User: The target is cytochrome c from Flavobacteriales.
Target sequence: MKSLKFILIIFPILIYSQKDSLAISINNGKSLYNDFCIICHMHDGKGQKGIFPPLAKSDYLFKNIQESIKAIKFGGIDGEIIVNGVKYDSKMEKMGLYDDEIADIMNYILNSWENNYDKRITEEYVKSLKTLK
Starting minibinder: SPPNASLEEQQRNWPERRANFLAKLLVSIVEEFKKLLRAGRAQEQIFQVLRYLKANFPDIAEFIIEELQKDSDAGARARAQALADRLR

Here is the predicted structure of the unmutated complex.
């Protein structure tokens, strides 16, 4: 009976901690976005049509979250991508960010400018991503 | 939660990292814009980016405009000068 009581006490703490972790990550990501992303993608995440892809309401971003994280981690995508029907053919510069900073930026991006994504991108997930040829 | 700065935060050297990334980013933007201007493409889109940057990050806008005007390609320089004139 002791083990069941410990399980019940631990369960609510884990749920509460996860919600706080996402909110904290988003807040940290906003600061990092302002330092590293805002010059190209702008304060409203709209970028510039045909030059810098939008992050706000981006169909590419939400269909390709893993590839978007890899673009930050390893440098941008060579070749053309299509975002909301518009072609983009510029390579995003590798930023030299740590895995936890990449996670925080992604959580901010995925939850800003009427974007909504309730799963937290974790440092562990970003760390697990490798370049595949 | 961080009641005190962690060892990792102290080791991250934010001002140097931010400055290094900004330098790399500006070189990359200048090279891409030079490529487009040499091809005679995207002058309006480049203008809109520079207009945004002039309003929000004027030192960055000035740096980019000045570097575009230094291109070895005469056509690209002429198009860069036209952008500079529009932004005044």
């Amino acid at each position: 009976m002791k083990s069941l009581k410990f399980i019940l006490i631990i369960f609510p703490i884990l749920i509460y901690s996860q919600k706080d972790s996402l909110a904290i990550s988003i807040n940290n990501g906003k600061s990092l976005y302002n330092d590293f992303c805002i010059i190209c993608h702008m304060h409203d995440g709209k970028g510039q049509k045909g030059i810098f892809p939008p992050l706000a309401k981006s169909d590419y971003l939400f269909k390709n979250i893993q590839e978007s994280i890899k673009a930050i981690k390893f440098g941008g995508i060579d070749g053309e991508i299509i975002v909301n029907g518009v072609k983009y053919d510029s390579k995003m510069e590798k930023m030299g960010l740590y895995d936890d900073e990449i996670a925080d930026i992604m959580n901010y991006i995925l939850n800003s400018w009427e974007n909504n994504y309730d799963k937290r991108i974790t440092e562990e997930y970003v760390k697990s991503l490798k370049t595949l040829k | 939660s961080p009641p005190n700065a962690s060892l990792e935060e102290q080791q991250r050297n934010w001002p140097e990292r931010r400055a290094n990334f900004l330098a790399k980013l500006l070189v990359s933007i200048v090279e891409e814009f030079k490529k487009l201007l040499r091809a005679g493409r995207a002058q309006e889109q480049i203008f809109q980016v520079l207009r945004y940057l002039k309003a929000n990050f004027p030192d960055i806008a000035e740096f980019i405009i000045e570097e575009l005007q230094k291109d070895s390609d005469a056509g690209a320089r002429a198009r860069a000068q036209a952008l500079a004139d529009r932004l005044r």

Expert: All the structures and binding effects discussed here are computed predictions, not measurements.

User: In the first round, what's the likely effect of Q45F?

Expert: Likely a large loss in binding. Q45, in the binder's second helix, rests against I51 in a target loop. With phenylalanine there, the binder has no reliable predicted placement, so the new contacts are unknown. A rigid ring may be too bulky for a spot that suits flexible glutamine. The starting sequence remains the working design.

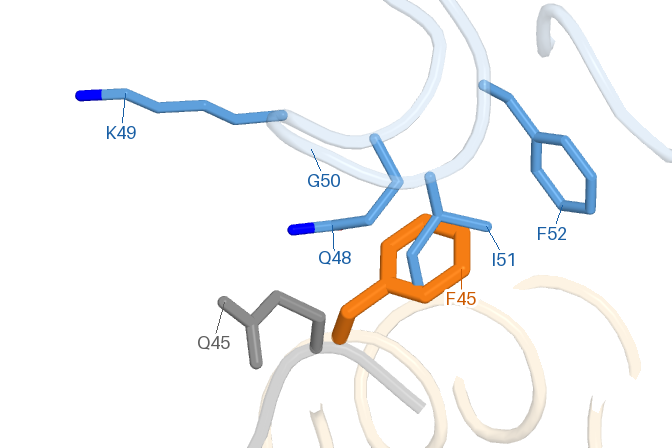
Q45F laid onto the earlier pose near target Q48, I51 and F52, with the old side chain gray, the new one orange and target residues blue. Throughout, dashed lines are the polar contacts of just the one model drawn; the text counts only contacts that most of the models share.

User: Up, down, or flat: predicted binding after L25F?

Expert: Far down. Leucine and phenylalanine at this first-helix position both lie against target I39 and C40, but the neighbors shift. Binder F21 loses target E93, F33 loses F52, and I29 trades C40 for F52. New contacts from binder S28 and Y52 don't compensate. The larger ring probably disturbs a close fit, so L25 stays.

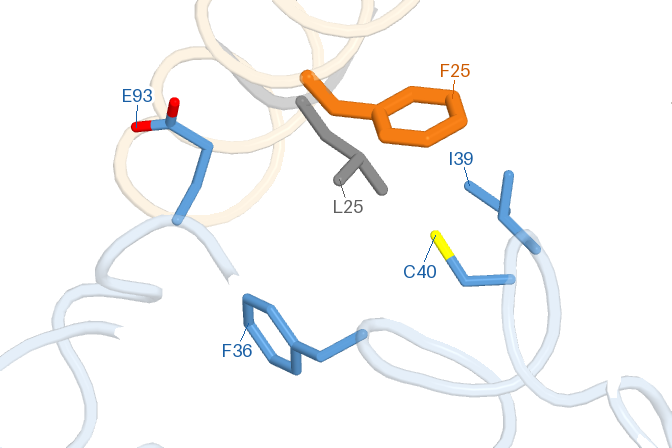
L25F with target F36, I39, C40 and E93.

User: What's V49Y likely to do to binding?

Expert: Likely enhance it. Valine in the second helix touches target Q48 and F52. Tyrosine keeps both, reaches the backbone of target I39 with a hydrogen bond, and forms another from its own backbone to Q48. Binder N56 and F57 also meet target H43, and S28 meets E93. Tyrosine seems to have the right length and shape to fill this space while placing its hydroxyl. V49Y enters the working design.

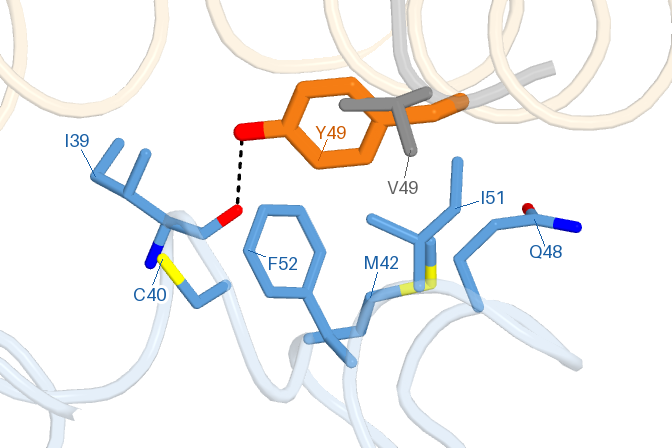
V49Y with target I39, C40, M42, Q48, I51 and F52.

User: After L22R, does the binder bind the target more or less avidly?

Expert: Apparently neither; predicted binding looks unchanged. Leucine in the first helix only grazes target I39. Arginine lies more fully against it but finds no partner for its charge, while binder N56 and F57 lose target H43. The edit isn't kept.

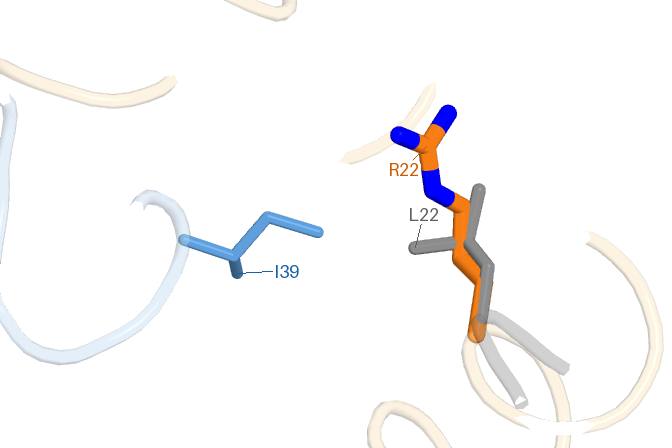
L22R beside target I39.

User: Does F57L weaken or strengthen binding to the target?

Expert: It's predicted to weaken it. F57, in the loop after the binder's second helix, covers target I38 and H43, whereas leucine merely brushes I39. Binder N56 also loses H43, and Y52 loses its hydrogen bond to that residue's backbone, although Y49 gains target M42. The broad ring probably supplies coverage that leucine can't. F57 stays.

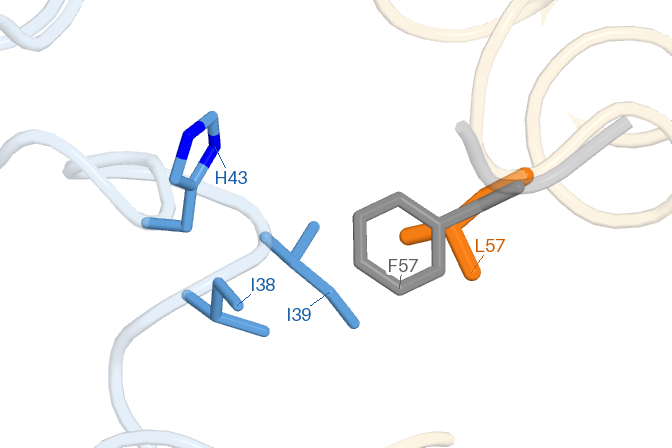
F57L with target I38, I39 and H43.

User: What's the likely effect of L50I?

Expert: Likely no real change. Neither side chain at this second-helix position has a lasting contact with the target, and the two are chemically similar. Farther away, binder W14 gains contact and a hydrogen bond with target D35, without evident benefit. The working design keeps L50.

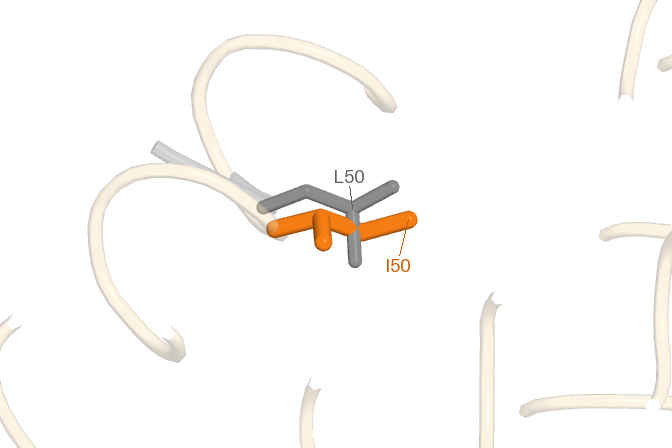
L50I, with no target residue near enough to draw.

User: Up, down, or flat: predicted binding after Y49S?

Expert: Down. Serine hydrogen-bonds to target Q48, but gives up the ring's packing on Q48 and F52 and the bond to the I39 backbone. Binder L53 picks up I39, while N56 and F57 lose H43. A hydroxyl on so short a side chain apparently can't stand in for tyrosine's. Y49 stays.

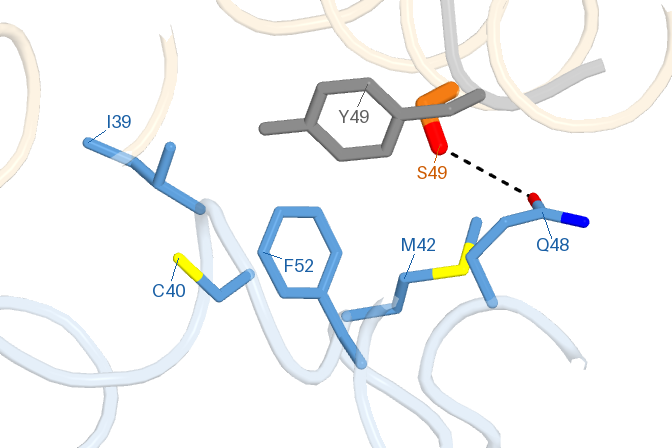
Y49S with target I39, C40, M42, Q48 and F52.

User: What's F21Y likely to do to binding?

Expert: Likely nothing. F21, in the first helix, sits against target F36, E93, K94 and M95. Tyrosine holds on to F36 and M95 and adds a hydrogen bond to the F36 backbone, but loses E93 and K94. The trade looks even, and the edit isn't carried forward.

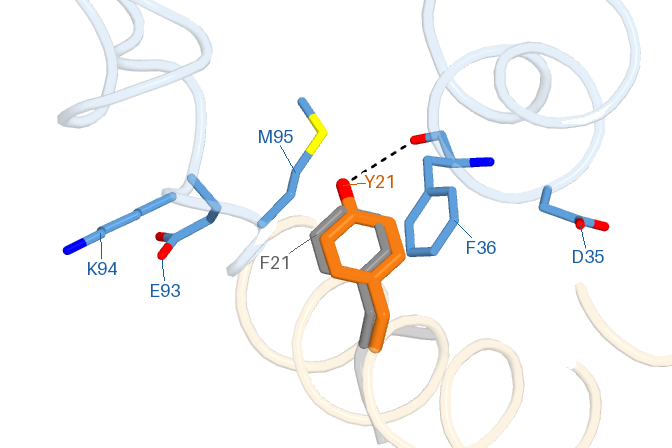
F21Y with target D35, F36, E93, K94 and M95.

User: After I46W, does the binder bind the target more or less avidly?

Expert: Less avidly, the predictions suggest. Isoleucine in the second helix scarcely reaches target I51, and tryptophan makes fuller contact with it. The only loss is distant, between binder W14 and target E101, so the contacts don't readily explain the drop. The large ring may be hard to accommodate. I46 stays.

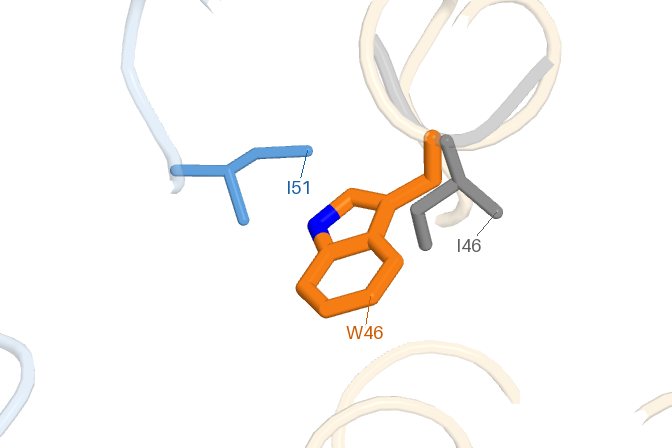
I46W beside target I51.

User: Does Q48D weaken or strengthen binding to the target?

Expert: Neither; it's predicted to hold steady. Binder residue 48, in the second helix, only skims the target's own Q48, whether it is glutamine or aspartate. Binder W14 gains target D35, while N56 and F57 lose H43. This position seems too peripheral for the added charge to matter, and the edit is dropped.

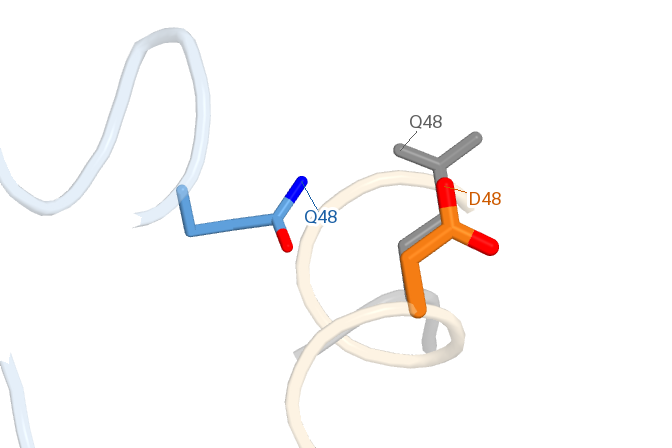
Binder edit Q48D beside the target's Q48.

User: What's the likely effect of Y49N?

Expert: Likely a large loss in binding. Asparagine makes only glancing contact with target I39, M42, Q48 and F52, and none of tyrosine's hydrogen bonds survive. Binder L25 loses target C40, and N56 and F57 lose H43, though E32 bonds to S90 and L53 meets I39. Unlike serine, asparagine finds no hydrogen-bond partner, and an unsatisfied amide in a poorly filled space may explain its steeper fall. Y49 stays.

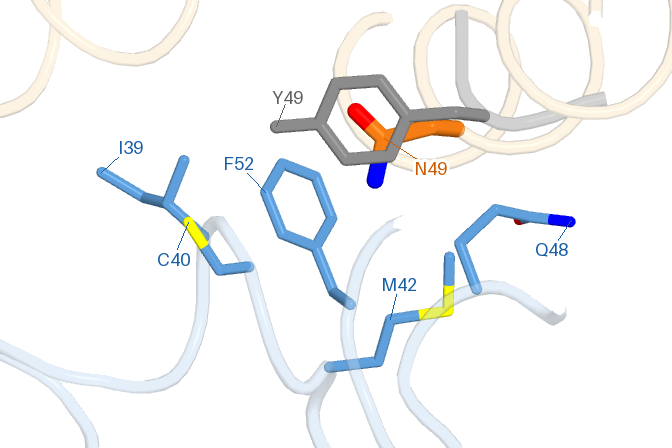
Y49N with target I39, C40, M42, Q48 and F52.

User: Up, down, or flat: predicted binding after R18P?

Expert: Flat. R18, in the first helix, forms a salt bridge with target D35. Proline gives that up but touches both D35 and F36. Binder W14 loses target L32, F36 and E101, while R12 gains packing on E101. Proline usually strains a helix, so the tolerance is surprising, and it suggests this salt bridge is dispensable. The working design keeps R18.

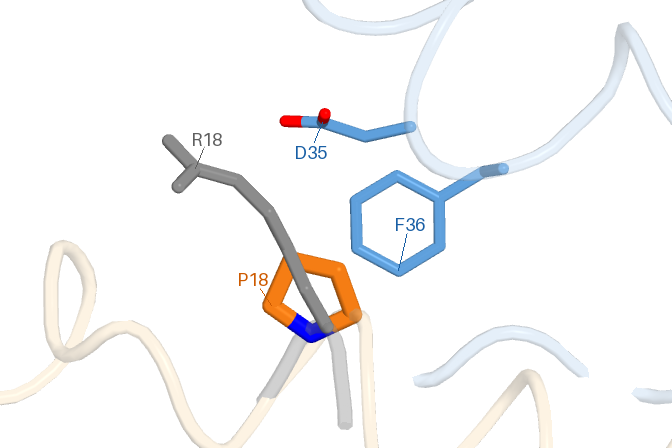
R18P with target D35 and F36.

User: What's I60R likely to do to binding?

Expert: Likely nothing. I60, in the third helix, leans on target I39, and arginine does too, presumably through the nonpolar stretch of its side chain. Binder L53 gains I39, while W14 loses L32, F36 and E101. The edit isn't kept.

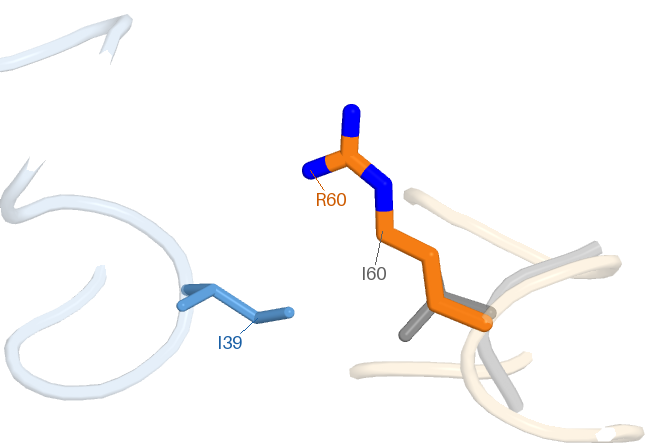
I60R beside target I39.

User: After E32Y, does the binder bind the target more or less avidly?

Expert: More avidly, going by the prediction. Glutamate at this first-helix position has no stable target contact, whereas tyrosine settles against D89 and S90 in a target loop. That widens the interface and removes a negative charge near D89, and either could help. Binder W14 also gains a hydrogen bond to target D35, while N56 and F57 lose H43. E32Y joins V49Y in the working design.

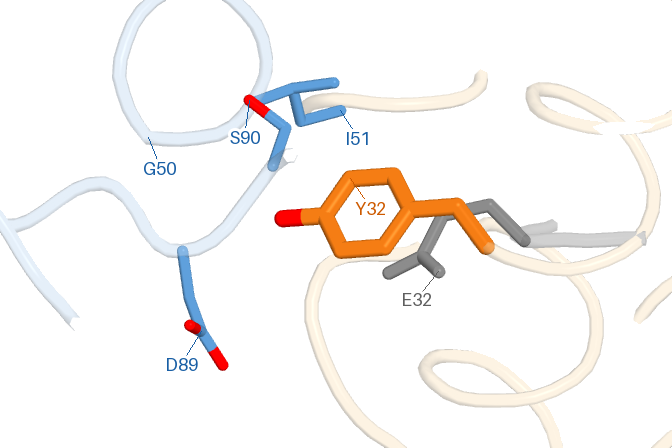
E32Y with target G50, I51, D89 and S90.

User: Does Q10R weaken or strengthen binding to the target?

Expert: Neither; predicted binding is steady. Glutamine, early in the first helix, has no persistent target contact. Arginine lies on target Y98 and forms a salt bridge with D100, but binder R12 loses Y98 and its salt bridges to D100 and E101. One arginine seems simply to replace another. Q10 stays.

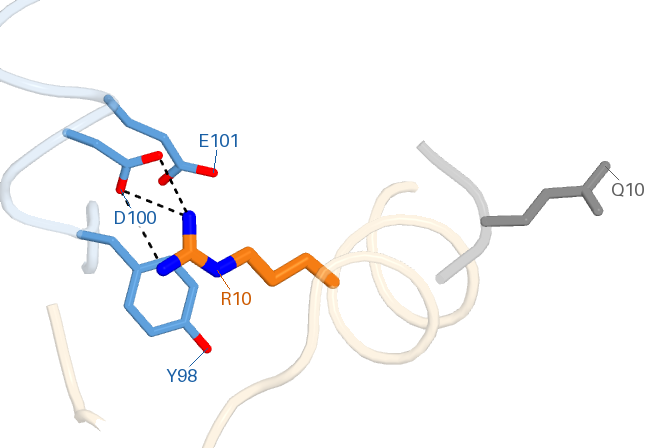
Q10R with target Y98, D100 and E101, with the old binder laid onto the new pose.

User: What's the likely effect of I60A?

Expert: Likely no real change. Alanine keeps only a faint touch on target I39, and binder F21 loses target K94. With both arginine and alanine tolerated, position 60 appears to contribute little. The working design retains I60.

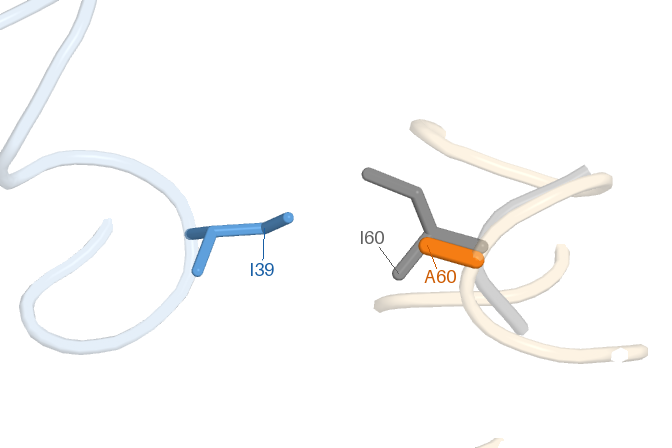
I60A beside target I39.

User: Up, down, or flat: predicted binding after Y49W?

Expert: Down. Like tyrosine, tryptophan hydrogen-bonds to the backbone of target I39 and lies against Q48 and F52, and it adds packing on I39. The contacts alone don't account for the decline. Since smaller residues also fare worse, the site probably demands a particular shape, which the wider ring matches less well. Y49 stays.

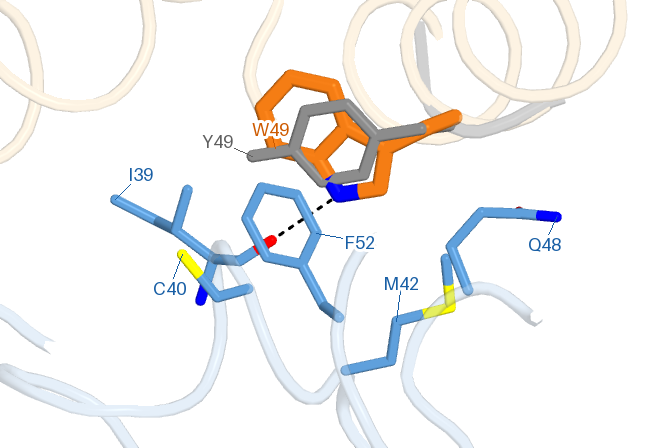
Y49W with target I39, C40, M42, Q48 and F52.

User: What's Y52N likely to do to binding?

Expert: Likely nothing. Y52, in the second helix, rests on target M42 and hydrogen-bonds to the H43 backbone. Asparagine keeps M42 but loses the bond, while binder L53 gains target I39. Neither the ring nor that bond seems essential here. The edit isn't carried forward.

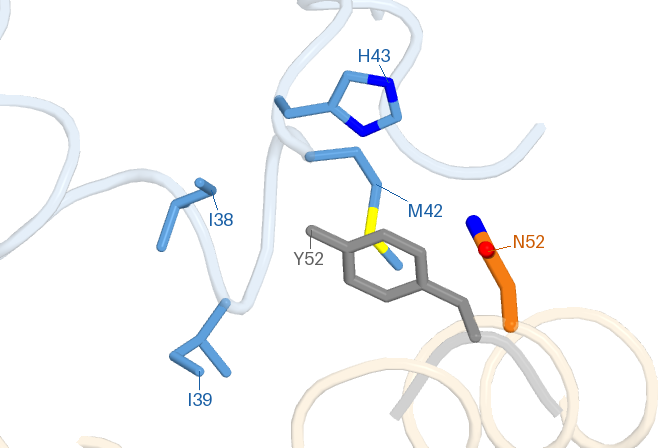
Y52N with target I38, I39, M42 and H43.

User: After W14R, does the binder bind the target more or less avidly?

Expert: More avidly, it's predicted. Tryptophan in the first helix touches target L32, F36 and E101 and hydrogen-bonds to D35. Arginine lets go of E101 but keeps L32 and F36, forms a salt bridge with D35, and hydrogen-bonds to both the side chain and backbone of S31. Its nonpolar stem and charged tip seem well matched to this mixed surface. Binder P2, A5 and Q10 also gather on target Y98, while R12 loses Y98 and its salt bridges to D100 and E101. W14R enters the working design.

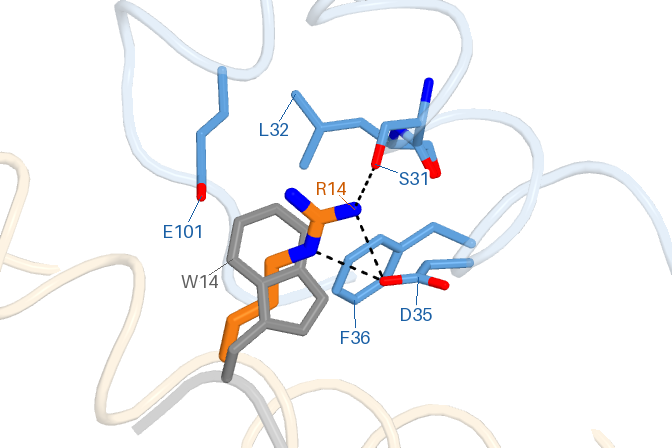
W14R with target S31, L32, D35, F36 and E101.

User: Which design comes out best overall?

Expert: The one carrying W14R/E32Y/V49Y. It is predicted to bind far better than the starting design, and its interface is modelled with confidence.
Final sequence: SPPNASLEEQQRNRPERRANFLAKLLVSIVEYFKKLLRAGRAQEQIFQYLRYLKANFPDIAEFIIEELQKDSDAGARARAQALADRLR

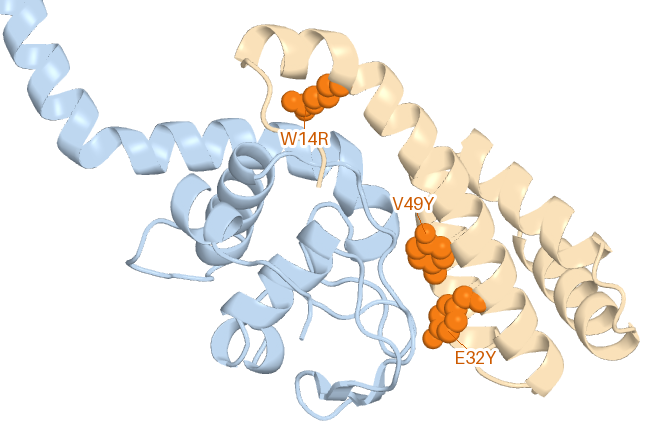
The whole final complex, with the target pale blue, the binder pale orange and the side chains that differ from the start as orange spheres.

User: What does this target want from a binder?

Expert: The predictions favor closely fitted packing around target I38, I39, C40 and F52. Binder position 49 does best with tyrosine, which lies on target Q48 and F52 and bonds to the I39 backbone, outperforming valine, serine, asparagine and tryptophan. Position 25 prefers leucine to phenylalanine against I39 and C40, while position 57 prefers phenylalanine to leucine beside I38. Position 21 accepts phenylalanine or tyrosine against target F36 and M95.

Around that core, they favor tyrosine at binder position 32, by the target's D89 and S90 loop, and arginine at 14, which combines packing on L32 and F36 with polar bonds to S31 and D35. Binder R17 pairs with target E101 in both the starting and final designs, though no edit tests it. Binder positions 10, 18, 22, 48, 50, 52 and 60 tolerate the substitutions tried, without predicted gain.

The edits to avoid are those that put large rings at binder positions 25, 45 or 46, shrink F57, or replace Y49. An added contact or salt bridge is not enough for a predicted gain, especially when it displaces one the binder already has.